# Reading a minibinder's interface with a WYL domain protein

The target is a WYL domain-containing protein from Secundilactobacillus similis: MNAKNEVSNREVYPFRVVFKNNAWYLTGYSIERKATCSFKLTRLSDLNVEQTDHPEVTGQPWLTESTVQSTPVPQIQVRLRLAERLKYRVFEAFPKSDINQNKSGEFEVVTMVNEGDWMVTYLLSFGSGLTVLAPQSLRDQLRSEVQKILANY

The starting design is an 88-residue minibinder: NISINDLVKIYINEFIEYLKSAKSLKEFRERAKKFTEEAIKKIKKEYLKQYGIPLSEETIRVYKLAFLISAVIEAYRLGLEPEKLKIN

The predicted pose of the binder on its target:
């Protein structure tokens, strides 16, 4: 089975599927890395299920214990405004308790977002219907990135 | 209203319990396919009921992956088939 794959030819013994940080993850043991790894399901182009040729891994205590390779990702609170046309994305992306809808139909979302290099890219994926209201540092980062994008056109 | 991702968590837990009573790999696979198909249908209906628009194909794909991976893990834990995932 062919798959578009960010991590080519990695073999993983899975031990849980978890929903965290508004995304679904596979947690498993990477044979190549000899370590526990986490993989965001949206980034998996395809998965192939194969019979293992490493029987010593089957039933091992590491299925219940962690050789932790994941690093906690700091989160920041953000305040967002999203256009009504984004309703589909808003309710898929954010906990319902974080979402408020105003009289004009716009959404205001106060939520926690993983801080890091991918934060700006994630927020930009919402397109022109997204406005970051807080924090100011994030507003500045988005403005800077949008200006770079604009300069290409 | 229950969030759709919480509903998916509930269905995955029910899925795992349903798979545990399978007595053969053939039965296990038949149960996994049947349950996943019905669960996805119910999730799509609930989403449409709550939000008035269809669930995205990308999100459906992610949920199908979550069920598939859960089945692989459970087959392994039951000793039915030691399997690994290959991410290409």

The site lies largely on the target's beta strands. The binder's third helix covers target residues including P14, V17, L26 and L47, while its C-terminal strand pairs with target backbone around V12 and N48. Its first helix rests on target F19 and W24, and its second helix and the following loop reach target E92.

All structures and outcomes here come from computation, not experiment. Each design makes one substitution in the reference, the best design so far, which is initially the starting sequence.

## 1. E83I

Is E83I predicted to bind better than the reference, worse, or the same? About the same. In the binder's strand, E83 lies against target V49 and E50. Isoleucine keeps only the V49 contact, and removing the negative charge brings no clear gain.

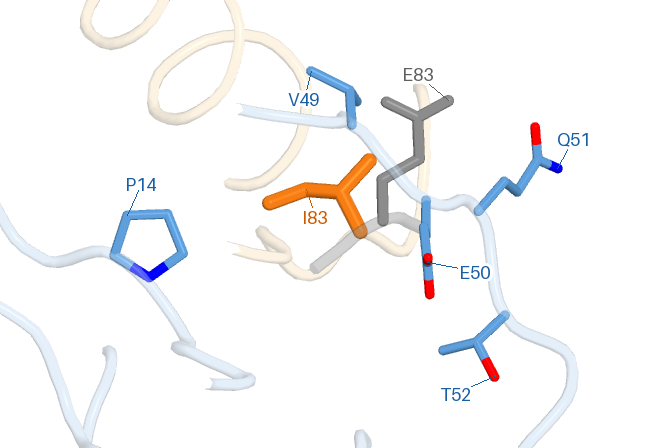
E83I near target V49 and E50, with the old side chain gray, the new one orange and target residues blue. Each close-up shows one of several predicted models, with close polar atoms joined by dashes; a bond that most other predictions lack is treated as absent in the text.

## 2. E58Q

Any predicted binding penalty from E58Q? None, and no bonus either. Glutamate and glutamine at this third-helix position both just graze target T42, so the charge probably matters little.

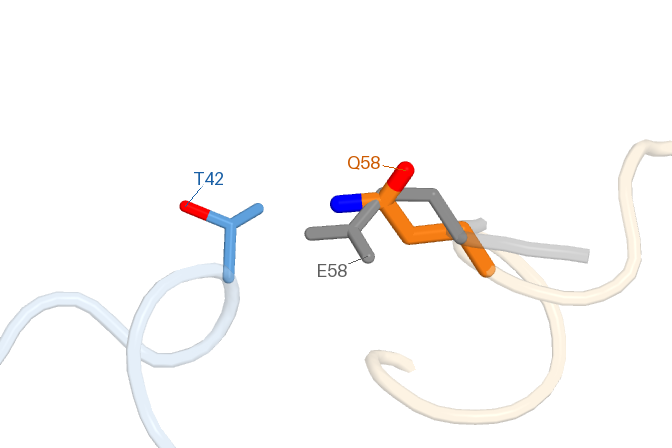
E58Q beside target T42.

## 3. N88V

What should N88V do to target engagement? Probably very little. The binder's last residue goes from loosely brushing the target to making backbone hydrogen bonds with target S45 and D46. Binder I87 loses its contact with target L47, however, and there is no net gain.

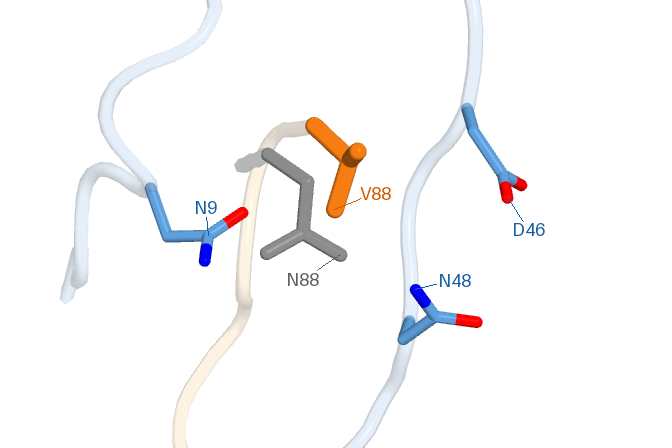
N88V near target N9, D46 and N48, with the old binder laid onto the new pose.

## 4. Y76P

Does Y76P make predicted binding better or worse? Neither. Y76, late in the third helix, rests on target T58 and L63, whereas proline only skims T58. Proline often disrupts helices, but may be tolerated this near the end of one.

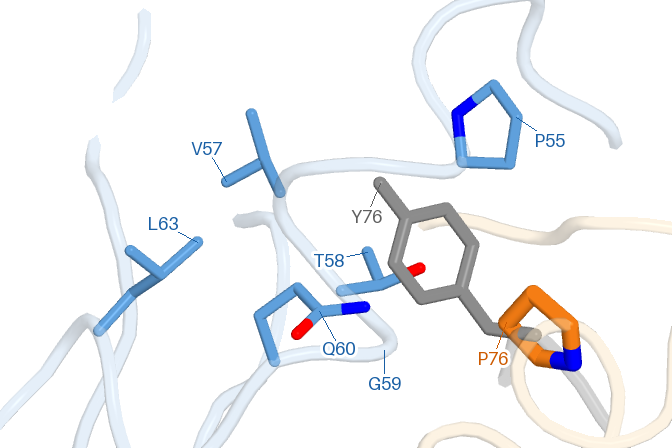
Y76P near target T58 and L63.

## 5. R61L

Does R61L carry a predicted penalty? Yes, it does. From the third helix, R61 hydrogen-bonds to the backbone of target T42 and L44. Leucine is shorter, has no side-chain donors and makes no lasting contact, which likely explains the loss.

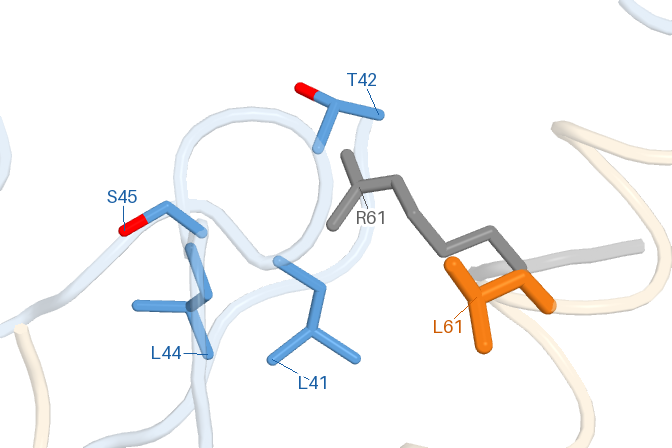
R61L near target T42 and L44.

## 6. I73L

How is I73L expected to affect engagement? It probably weakens it greatly. I73, in the third helix, sits against target P14, F15 and R16, and with leucine no reliable binding pose emerges. The two side chains are the same size but branch differently, suggesting a strict demand on shape.

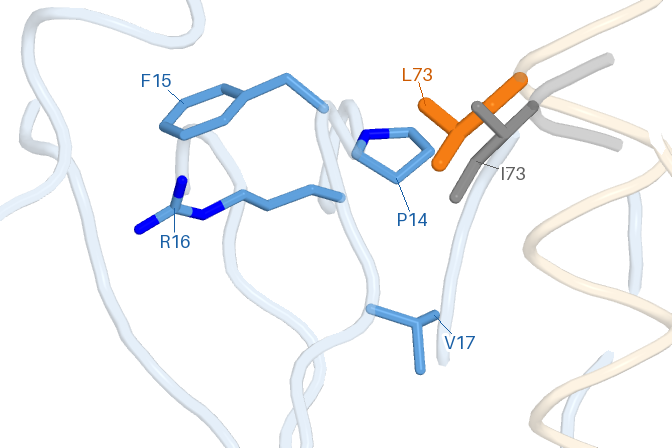
I73L by target P14, F15, R16 and V17.

## 7. R61F

Is R61F modelled as better, worse or the same? Worse. Phenylalanine only brushes target L44 and S45, and cannot replace arginine's hydrogen bonds to the target backbone. Together with leucine, it suggests that hydrophobic bulk is a poor stand-in for donors here.

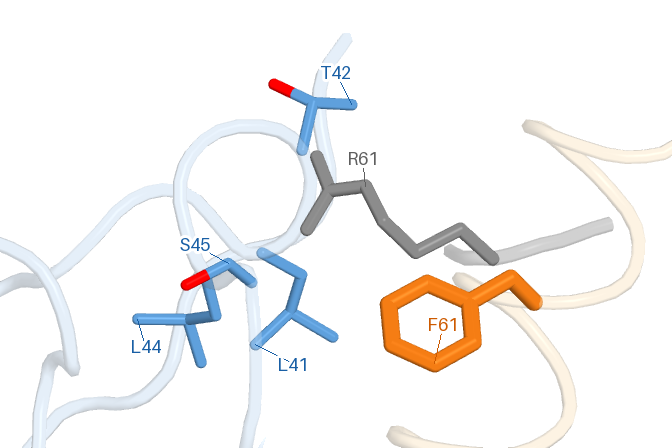
R61F near target T42, L44 and S45.

## 8. S56A

Any computed cost to S56A? No, nor any benefit. S56, in the loop before the third helix, hydrogen-bonds to target E92 through both side chain and backbone. Alanine holds neither bond, and binder Y47 also leaves E92, so this patch seems to contribute little.

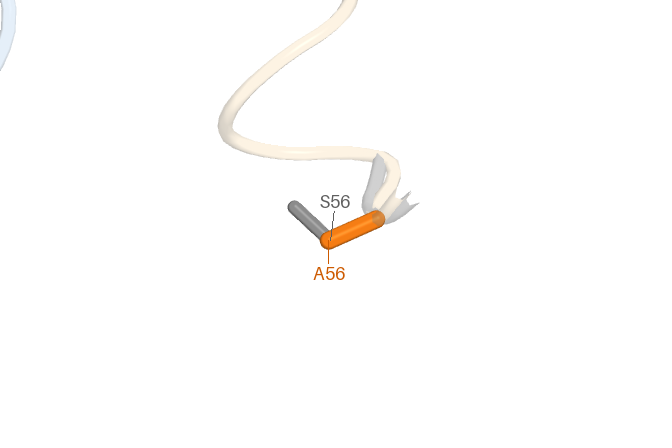
S56A, with the old binder laid onto the new pose and no target residue close enough to draw.

## 9. P82L

What is the likely effect of P82L on engagement? No real change is predicted. Just before the binder's strand, P82 touches target T52 and shares a backbone hydrogen bond with it. Leucine keeps both interactions and also reaches target Y13, to no clear advantage.

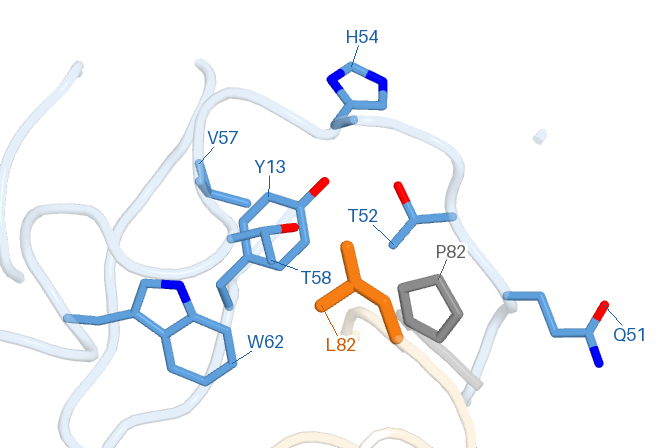
P82L near target Y13 and T52.

## 10. I73W

Is I73W better or worse for predicted binding? Far worse. As with leucine, no convincing pose is found. Tryptophan's rings may be too large for isoleucine's place against target P14, F15 and R16, and both results point to a closely fitted spot.

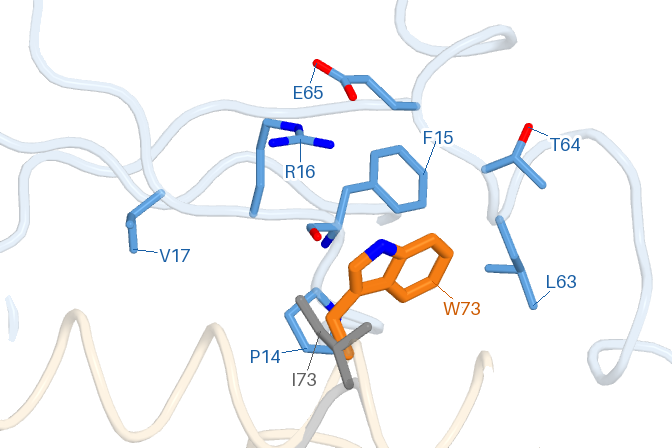
I73W by target P14, F15, R16 and L63.

## 11. E57M

Does E57M bring a predicted penalty? None, and no reward either. Neither side chain at the start of the third helix keeps hold of the target, so methionine's hydrophobic surface apparently goes unused.

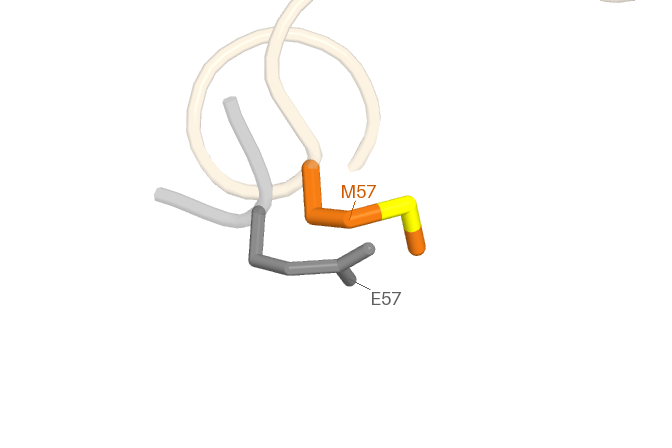
E57M, with no target residue close enough to draw.

## 12. N88L

What do we expect N88L to do to engagement? Probably nothing much. Leucine makes the same backbone bonds to target S45 and D46 as valine, and also leans on target N9 and D46. Contacts near target E92 fall away, perhaps offsetting the firmer terminus.

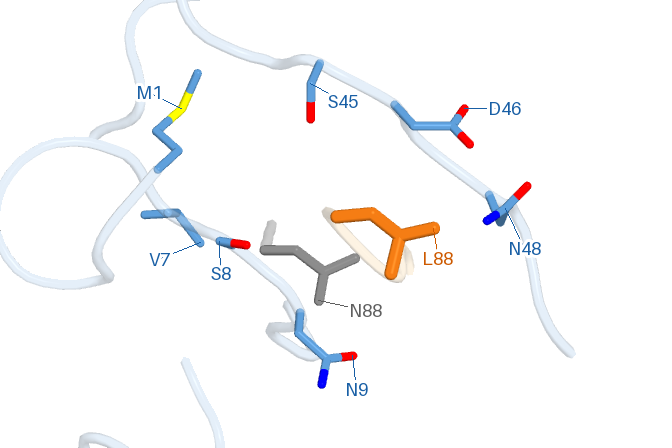
N88L near target N9, S45 and D46.

## 13. Y47V

Is Y47V computed to be better, worse or the same? Much the same. Y47, in the second helix, lies against target E92. The smaller valine loses that contact, and binder S56 loses a hydrogen bond to E92, again suggesting that this patch is dispensable.

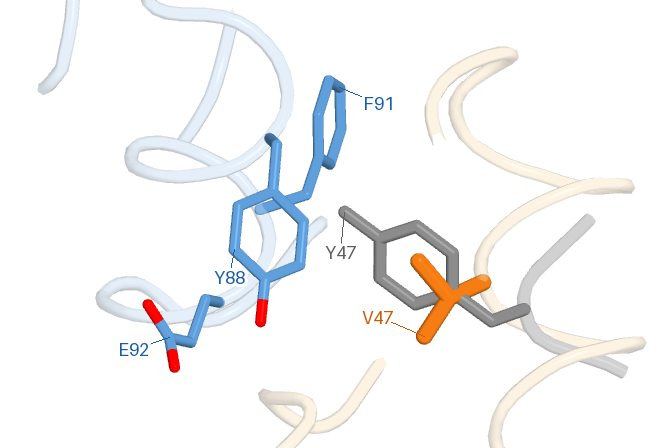
Y47V near target Y88, F91 and E92.

## 14. A66R

Any predicted penalty from A66R? Yes, there is one. A66, in the third helix, lightly touches target V17, W24 and L41. Arginine presses against W24, while binder N5 and V8 lose their hold on it and N5 also leaves target F19. A long, charged side chain seems to crowd the first helix off this hydrophobic patch.

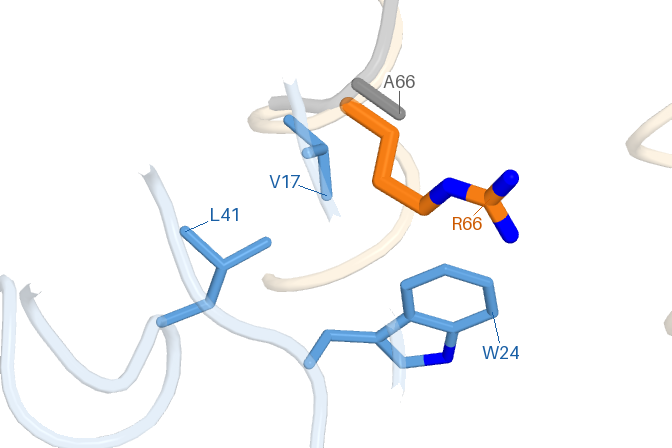
A66R by target V17, W24 and L41.

## 15. K9I

What should K9I do to engagement? Probably strengthen it, and this design becomes the reference. In the first helix, both lysine and isoleucine lie on target F19 and W24, but isoleucine plausibly suits these aromatic rings better by covering them without a charge. Contacts also shift elsewhere, with binder Y51 moving from target F91 to F94, so the gain may not be purely local.

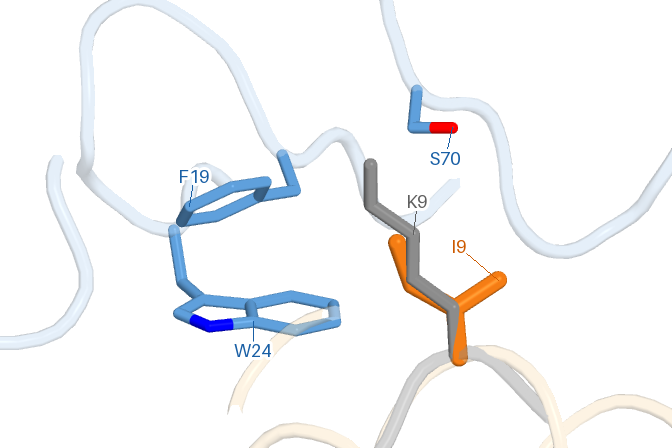
K9I by target F19, W24 and S70, with the old binder laid onto the new pose.

## 16. R77K

Is R77K predicted to be better, worse or the same? Better, so it joins K9I in the reference. Near the end of the third helix, R77 now touches target L63 and hydrogen-bonds to target T67 and the backbone of W62 and E65. Lysine keeps all but the W62 bond, while binder Y51 moves to target Y122. The contacts do not clearly explain the gain.

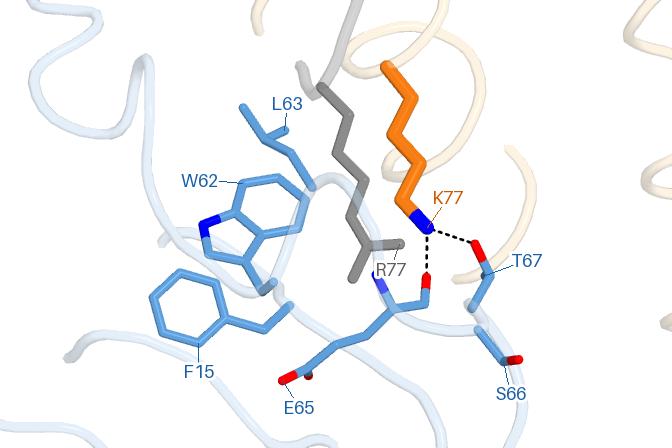
R77K near target W62, L63, E65 and T67.

## 17. Y51N

Does Y51N have a predicted cost? No, and no benefit, so the reference stands. Y51, in the second helix, rests on target Y122, whereas the smaller, polar asparagine only grazes target F91 and F94. The aromatic contact appears to be optional.

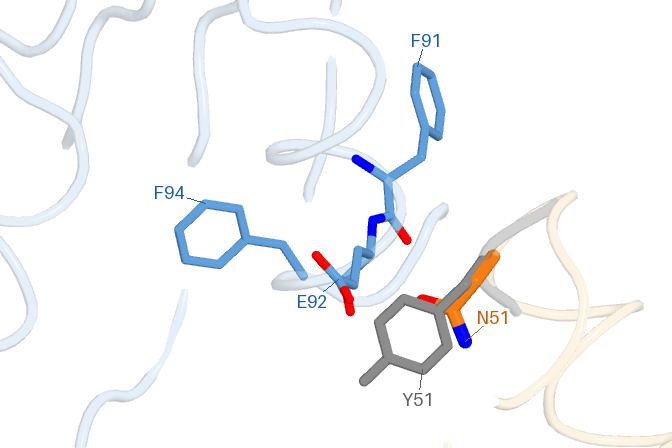
Y51N near target F91, E92 and F94, with the old binder laid onto the new pose.

## What this target wants from a binder

The best design carries K9I and R77K: NISINDLVIIYINEFIEYLKSAKSLKEFRERAKKFTEEAIKKIKKEYLKQYGIPLSEETIRVYKLAFLISAVIEAYKLGLEPEKLKIN

It is predicted to bind far better than the starting design, with a confidently modelled interface.

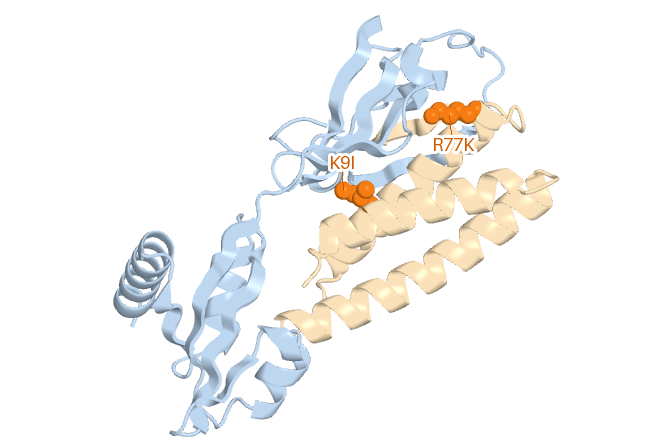
The whole final complex, with the target pale blue, the binder pale orange and the substituted side chains as orange spheres.

The predictions favor an interface built around the binder's third helix. They call for isoleucine at 73 against target P14, F15 and R16, and a long hydrogen-bond donor such as arginine at 61 for the backbone of target T42 and L44. Small alanine is preferred to arginine at 66, beside target W24. Hydrophobic isoleucine is favored over lysine at 9, on target F19 and W24, and lysine over arginine at 77, by target E65 and T67.

Binder V62, L65, I69, L85 and I87 supply further hydrophobic packing, and the strand supplies backbone pairing, although those five side chains are never varied here. Binder positions 47, 51, 56, 57, 58, 76, 82, 83 and 88 accept the substitutions tried with little predicted change.

The predictions argue against reshaping or enlarging residue 73, trading the donors at 61 for hydrophobic bulk, and placing charged side chains at 9 or 66 against the target's W24 patch.